# Mutations in an antibody Fv against a DUF721 protein

The target is a DUF721 domain-containing protein from Bacteroidota.

Target sequence: MRKSNTENIGNLLQDFVRILNIDEKLKETKIISAWEKLVGKRISKATSNIYIRNHILYVHVSSSIVRQELSMVKEDLLMRLNTEQAEGLLDKIVIK

Starting Fv, numbered sequentially along each chain: VH: QVQLVQSGAEVKKPGASVKVSCKASGYTFNDFLLHWVRQAPGQGLEYMGWILPNNSLANYAQKFQGRVTMTRDTSISTVYMEVRRLRSDDTAVYYCATFADDDQVWGQGTLVTVSS VL: DIVMTQSPSSLSASVGDRVTITCRASQNNNDDLHWYQHEPGKAPKLLIYAASNLGGGVTSRFSGSGSGTDFTLTISTLQPEDFATYYCLQRHGSTMTFGGGTKVDIK

All structures, and all judgments of whether a mutation raises, lowers or preserves binding, are computed rather than measured.

## Heavy-chain Asp31Ser/Leu33Trp

Asp31Ser/Leu33Trp is predicted to weaken affinity greatly relative to the starting design, which remains the baseline (the best design so far). In CDR-H1, Asp31 hydrogen-bonds to the backbone of target Arg42, and Leu33 rests against target Glu69, Met72 and Val73. The mutant cannot be placed reliably. Tryptophan may crowd this surface, but its effect is inseparable from that of the serine.

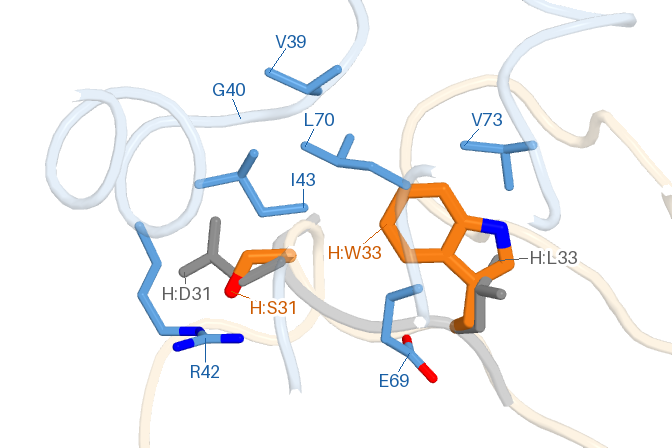
Heavy-chain Asp31Ser/Leu33Trp laid onto the earlier pose near target Arg42, Glu69 and Val73, with old side chains gray, new ones orange and target residues blue. These views use one predicted model apiece and draw its polar contacts as dashes; only those that persist from model to model count as bonds in the text.

## Heavy-chain Asp101Glu

Adding Asp101Glu should make little difference to binding. Asp101 in CDR-H3 only grazes target Arg42 and Ile65, whereas the longer glutamate hydrogen-bonds to target Ser63, Ser64 and the Ile65 backbone. These bonds may merely replace bonds to water. The mutation is not kept.

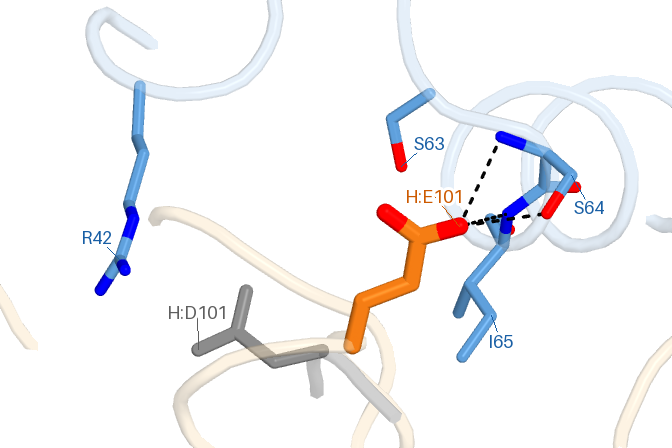
Heavy-chain Asp101Glu with target Arg42, Ser63, Ser64 and Ile65.

## Heavy-chain Asn55Ala

The binder is changed by Asn55Ala, and the predicted result is enhanced binding. Asn55 in CDR-H2 scarcely reaches target Leu38 and Arg80, while Ala55 hydrogen-bonds to that arginine through its own backbone. Heavy-chain Phe32 also leaves target Arg42 for the hydrophobic Val39, Ile43 and Leu70, although heavy-chain Leu33 loses its Glu69 hydrogen bond and Met72 contact. The smaller side chain plausibly lets the loops settle more favorably. This mutant becomes the baseline.

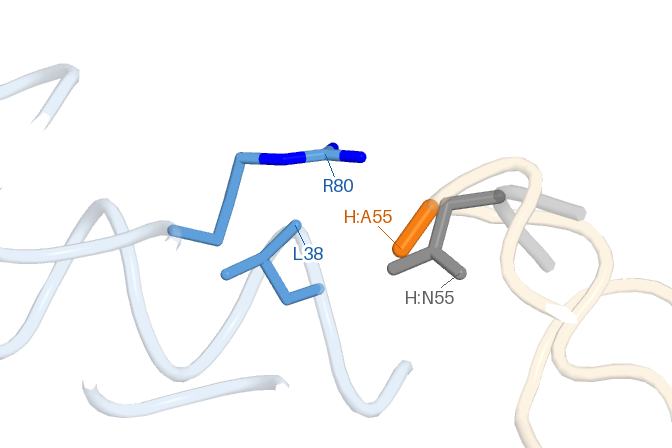
Heavy-chain Asn55Ala with target Leu38 and Arg80.

## Heavy-chain Leu33Glu/light-chain Asp32Glu

Carrying Leu33Glu/Asp32Glu, the binder is predicted to fall far short of the baseline, and no dependable pose emerges. Heavy-chain Leu33 lies against target Glu69 and Val73, so glutamate there would put a negative charge beside another acid and a nonpolar side chain. Lengthening light-chain Asp32, which meets target Gln68 from CDR-L1, could also contribute. Neither mutation is kept.

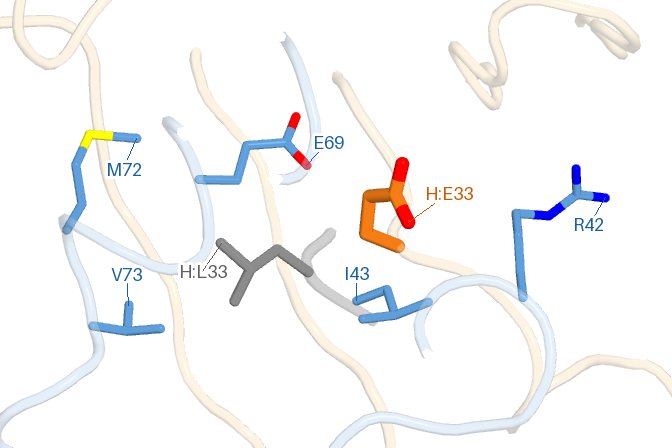
Heavy-chain Leu33Glu with target Glu69, Met72 and Val73.

## Heavy-chain Leu33Thr/Asn54Leu

In the Leu33Thr/Asn54Leu mutant, modelled recognition of the target is much poorer, and the pose is uncertain. Threonine offers less nonpolar surface to target Val73 than leucine does. In CDR-H2, Asn54 hydrogen-bonds to the backbone of target Lys37, which a leucine side chain cannot do. Either loss could matter, and the baseline stands.

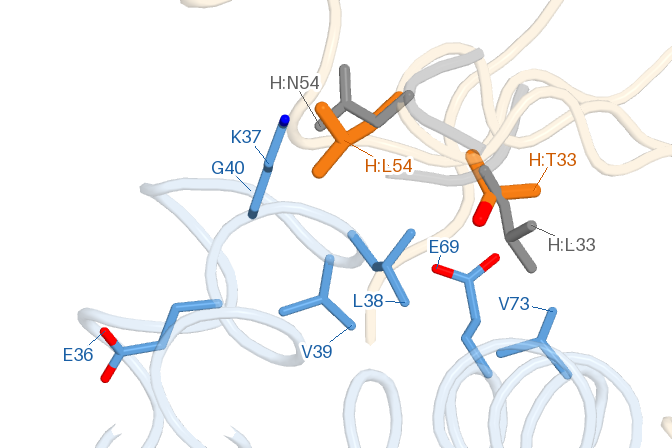
Heavy-chain Leu33Thr/Asn54Leu laid onto the earlier pose near target Lys37, Leu38, Glu69 and Val73.

## Light-chain Asp32Tyr/Arg91Asp

If Asp32Tyr/Arg91Asp is introduced, the baseline is expected to remain by far the better binder. Asp32 contacts target Gln68, and Arg91 in CDR-L3 lies along target Met72. The mutant has no reliable pose to inspect, but added bulk at 32 or a negative charge at 91, near target Glu69, might be responsible.

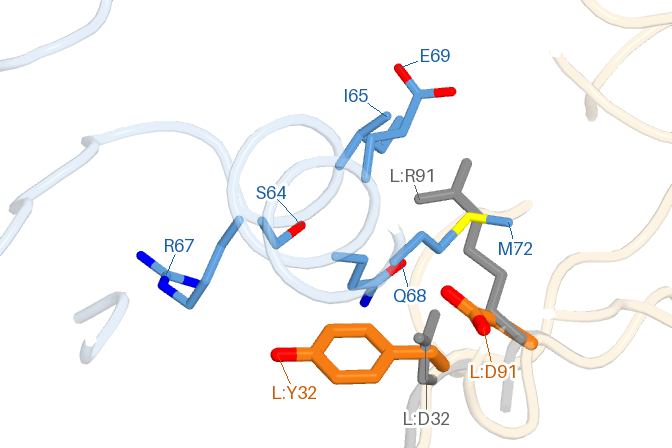
Light-chain Asp32Tyr/Arg91Asp laid onto the earlier pose near target Gln68, Glu69 and Met72.

## Heavy-chain Tyr27Asp/light-chain Arg91Leu

Tyr27Asp/Arg91Leu lowers predicted affinity and is set aside. Light-chain Leu91 keeps the contact with target Met72 and adds Gln68. Heavy-chain Tyr27 in CDR-H1 only brushes target Arg42, and aspartate makes no lasting contact. Elsewhere in the heavy chain, Trp50 gains target Met72 and Asp76, while Asn54 loses Leu38. These contacts do not readily explain the decline.

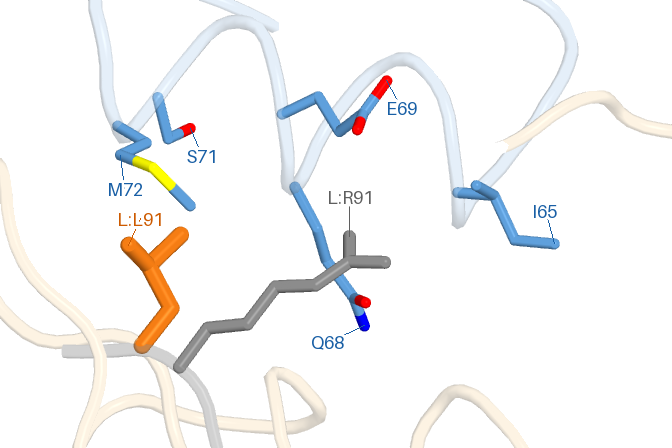
Light-chain Arg91Leu with target Gln68, Glu69 and Met72.

## Heavy-chain Asn54Trp/light-chain Met96Tyr

Adding Asn54Trp/Met96Tyr should make binding weaker. Heavy-chain Trp54 bonds to the backbone of target Leu38 instead of Lys37 and leans on Arg80, while light-chain Tyr96 in CDR-L3 touches target Met72 as methionine did. Heavy-chain Ala55 loses its Arg80 bond and Leu33 loses Val73, suggesting that the added bulk displaces useful contacts. The baseline is unchanged.

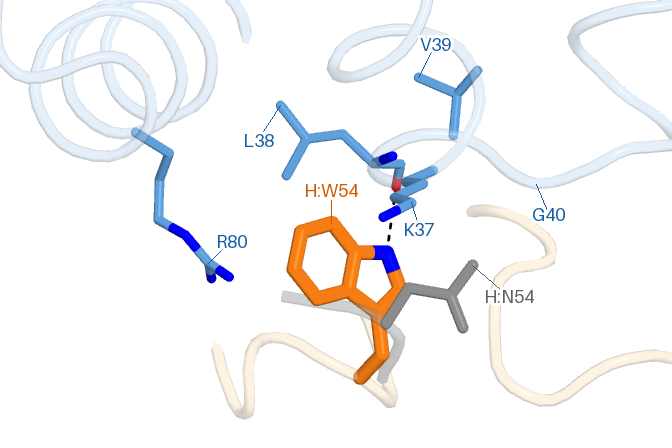
Heavy-chain Asn54Trp with target Lys37, Leu38 and Arg80.

## Light-chain Arg91His/Ser94Lys

The binder is changed by Arg91His/Ser94Lys, and computed binding improves. His91 contacts target Gln68 as well as Met72. Ser94, also in CDR-L3, hardly reaches target Met72, whereas the long, positively charged lysine forms a salt bridge with target Asp76. That pairing is an appealing explanation, especially as Leu91 made similar packing contacts in a weaker mutant, but neither mutation is tested alone. Both enter the baseline.

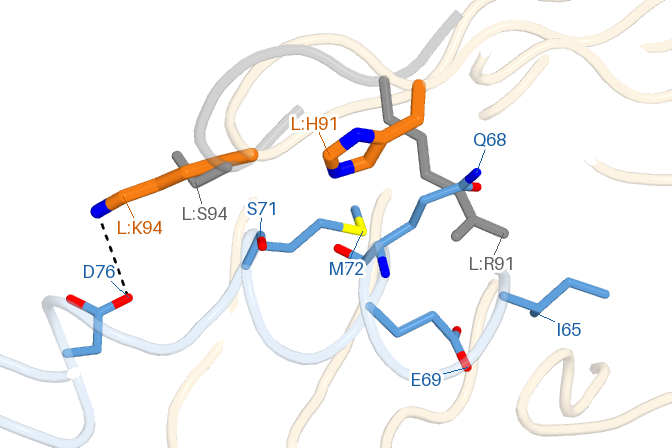
Light-chain Arg91His/Ser94Lys with target Gln68, Met72 and Asp76.

## Heavy-chain Leu52Tyr/light-chain Gly93Asp

With Leu52Tyr/Gly93Asp, the binder is predicted to underperform the baseline, so both are dropped. Heavy-chain Leu52 in CDR-H2 makes only glancing contact, whereas tyrosine reaches target Val73, Leu77 and the Leu38 backbone. However, the heavy-chain Ala55 bond to target Arg80 and Leu33 contact with Val73 disappear again. Light-chain position 93 in CDR-L3 stays marginal to target Met72, though replacing glycine could strain the loop.

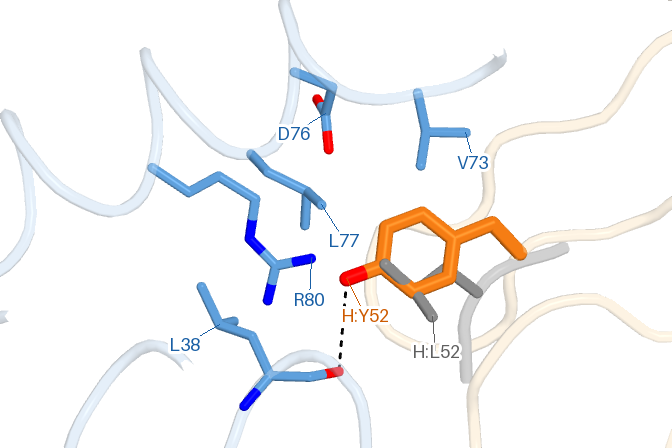
Heavy-chain Leu52Tyr with target Leu38, Val73, Leu77 and Arg80.

## Heavy-chain Asp31Tyr/Leu33Val

In the Asp31Tyr/Leu33Val mutant, predicted recognition is poorer. Asp31 forms a salt bridge with target Arg42 in the current baseline, while tyrosine finds no stable partner. The shorter Val33 keeps target Glu69 but no longer reaches Val73. Lost hydrophobic contact may contribute, although the two effects cannot be separated. Neither mutation is retained.

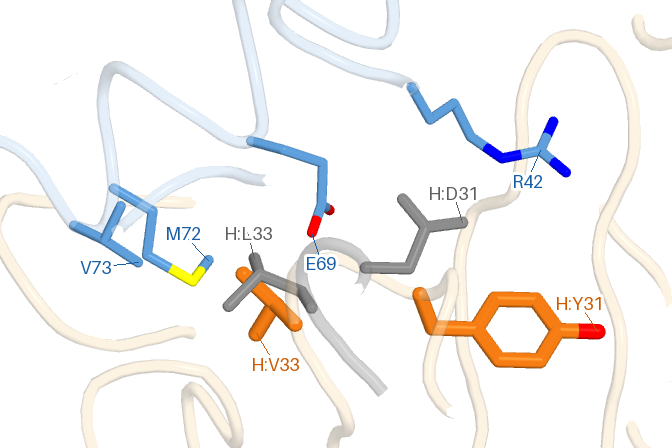
Heavy-chain Asp31Tyr/Leu33Val with target Arg42, Glu69 and Val73.

## Light-chain Lys94Arg

If Lys94Arg is introduced, the baseline is expected to be roughly matched. Arginine preserves the salt bridge with target Asp76, suggesting that either long, positive side chain serves here. Lysine stays.

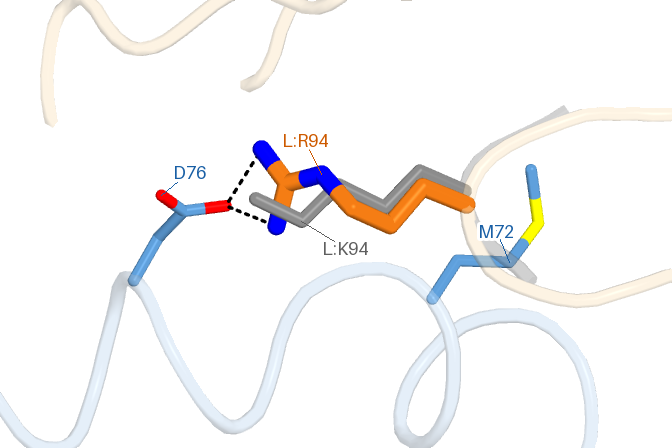
Light-chain Lys94Arg with target Met72 and Asp76.

## Heavy-chain Asn54Ile/light-chain Asp32Gln

Asn54Ile/Asp32Gln weakens predicted affinity and is not kept. Heavy-chain Ile54 loses the bond to the target Lys37 backbone, and light-chain Gln32 loses aspartate's hydrogen bond to target Gln68. Heavy-chain Phe32 also withdraws from target Val39, Leu70 and Val73 toward Arg42, so looser hydrophobic packing may compound the polar losses.

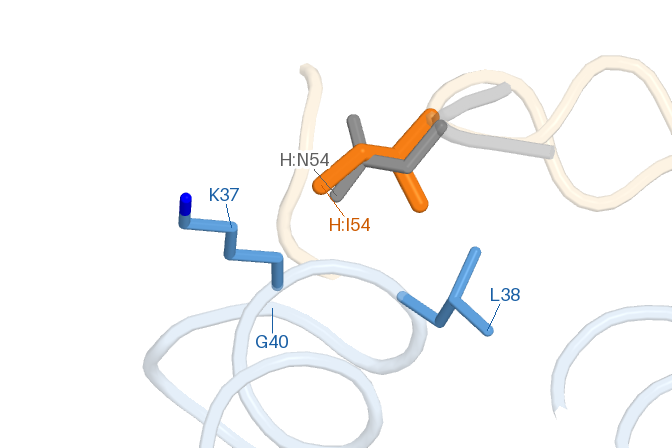
Heavy-chain Asn54Ile with target Lys37, Leu38 and Gly40.

## Heavy-chain Phe32Leu/Leu33Phe

Adding Phe32Leu/Leu33Phe should make binding much weaker. Phe32 in CDR-H1 nestles among target Val39, Ile43, Glu69, Leu70 and Val73, but leucine there meets only Arg42. Phe33 reaches target Ile43, yet the pose shifts, and light-chain Tyr49 and His91 lose target Ile65 and Met72, respectively. A ring at the neighboring position apparently cannot compensate, and the baseline stands.

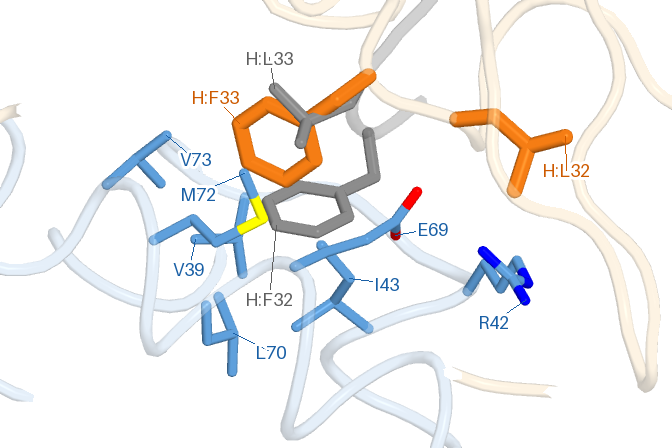
Heavy-chain Phe32Leu/Leu33Phe with target Val39, Arg42, Ile43, Leu70 and Val73.

## Heavy-chain Phe32Ile/Leu33Val

The binder is changed by Phe32Ile/Leu33Val, and the predicted result is severe impairment. Ile32 only skims target Val39, Ile43 and Glu69, and Val33 again misses Val73. Both residues remain hydrophobic, so the likely problem is insufficient size or unsuitable shape. The pair is discarded.

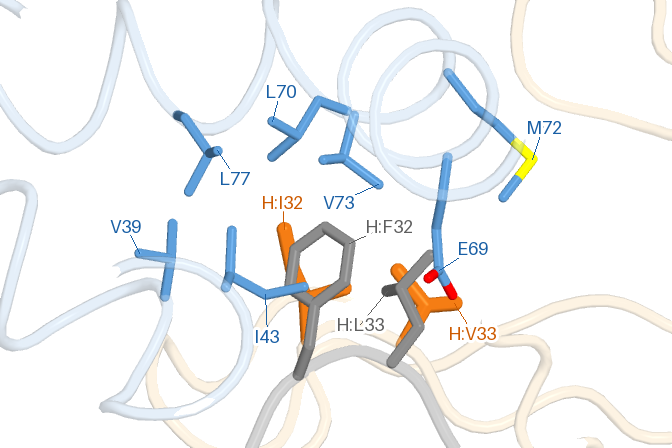
Heavy-chain Phe32Ile/Leu33Val with target Val39, Ile43, Glu69, Leu70 and Val73.

## Heavy-chain His35Arg/light-chain Gly93Asp

Carrying His35Arg/Gly93Asp, the binder is predicted to rank far below the baseline, which stays. In heavy-chain CDR-H1, arginine turns the His35 hydrogen bond with target Glu69 into a salt bridge, but Phe32 loses target Val39, Leu70 and Val73. The longer side chain may gain its charge pairing at the expense of packing. Light-chain Asp93 makes no persistent contact and may share responsibility.

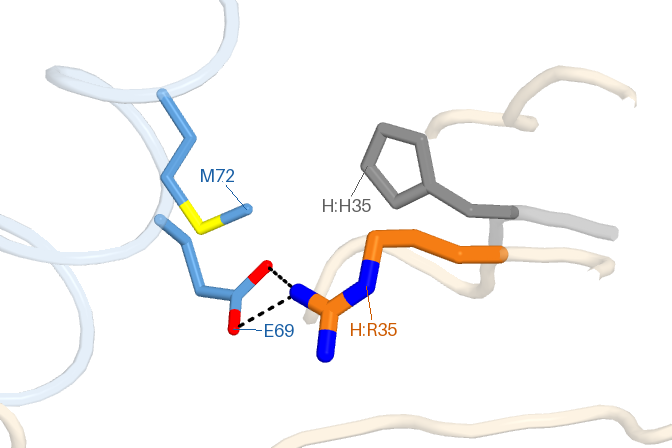
Heavy-chain His35Arg with target Glu69 and Met72, the old binder laid onto the new pose.

## Heavy-chain Asp31His/Phe99Trp

In the Asp31His/Phe99Trp mutant, predicted recognition is better. Phe99 in CDR-H3 barely reaches target Ile65 and Glu69, whereas the larger tryptophan packs against both. His31 gives up the salt bridge with target Arg42, and light-chain Asp32 loses its Gln68 hydrogen bond, so neither interaction appears essential. Better filling at position 99 is a plausible cause, though it is not isolated. Both mutations are kept.

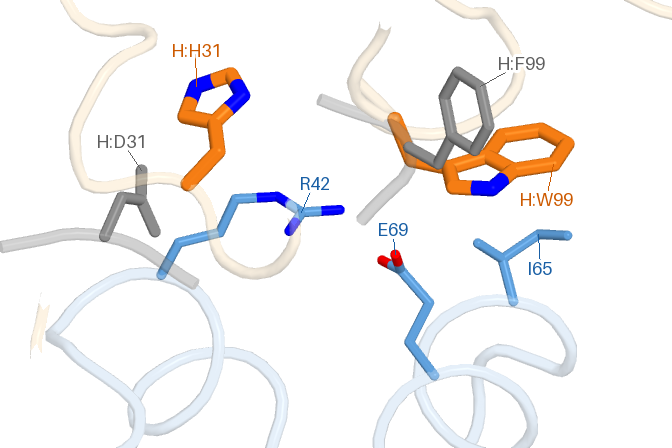
Heavy-chain Asp31His/Phe99Trp with target Arg42, Ile65 and Glu69.

## Final design

The best design combines heavy-chain Asp31His/Asn55Ala/Phe99Trp with light-chain Arg91His/Ser94Lys. It is predicted to bind far better than the starting Fv, and its interface is modelled with confidence.

Final sequence: VH: QVQLVQSGAEVKKPGASVKVSCKASGYTFNHFLLHWVRQAPGQGLEYMGWILPNASLANYAQKFQGRVTMTRDTSISTVYMEVRRLRSDDTAVYYCATWADDDQVWGQGTLVTVSS VL: DIVMTQSPSSLSASVGDRVTITCRASQNNNDDLHWYQHEPGKAPKLLIYAASNLGGGVTSRFSGSGSGTDFTLTISTLQPEDFATYYCLQHHGKTMTFGGGTKVDIK

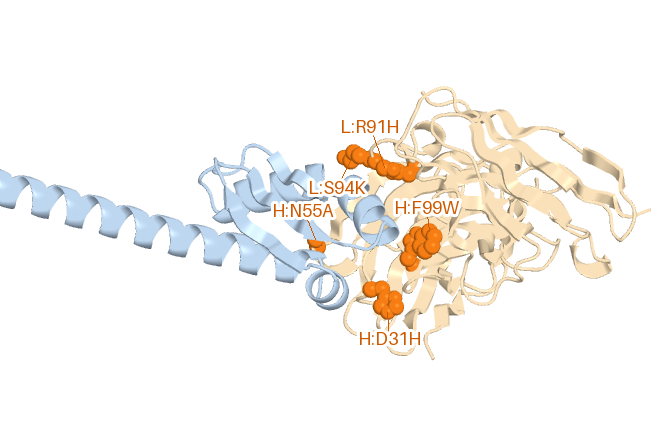
The final complex, with the target pale blue, the binder pale orange and side chains that differ from the start as orange spheres.

## What the predictions favor

The predictions favor close packing on the target's helical surface. Heavy-chain Phe32 supplies an aromatic ring to target Val39, Ile43, Leu70 and Val73, with a medium-sized hydrophobic Leu33 beside it. Target Met72 is surrounded by heavy-chain Leu33, His35 and Trp50 and light-chain His91 and Met96. Target Ile65 accepts the aromatic heavy-chain Trp99 and light-chain Tyr49.

The favored polar partners are heavy-chain His35 for target Glu69, light-chain His34 and His91 for target Gln68 and Ser71, respectively, and lysine or arginine at light-chain 94 for target Asp76. A small alanine at heavy-chain 55 accompanies a backbone bond to target Arg80.

The predictions disfavor replacing heavy-chain Phe32, Leu33, His35 or Asn54, or light-chain Asp32, and placing aspartate at light-chain 91 or 93, although all of this evidence comes from double mutants. Above all, they argue against adding a hydrogen bond or salt bridge at the cost of the existing hydrophobic fit.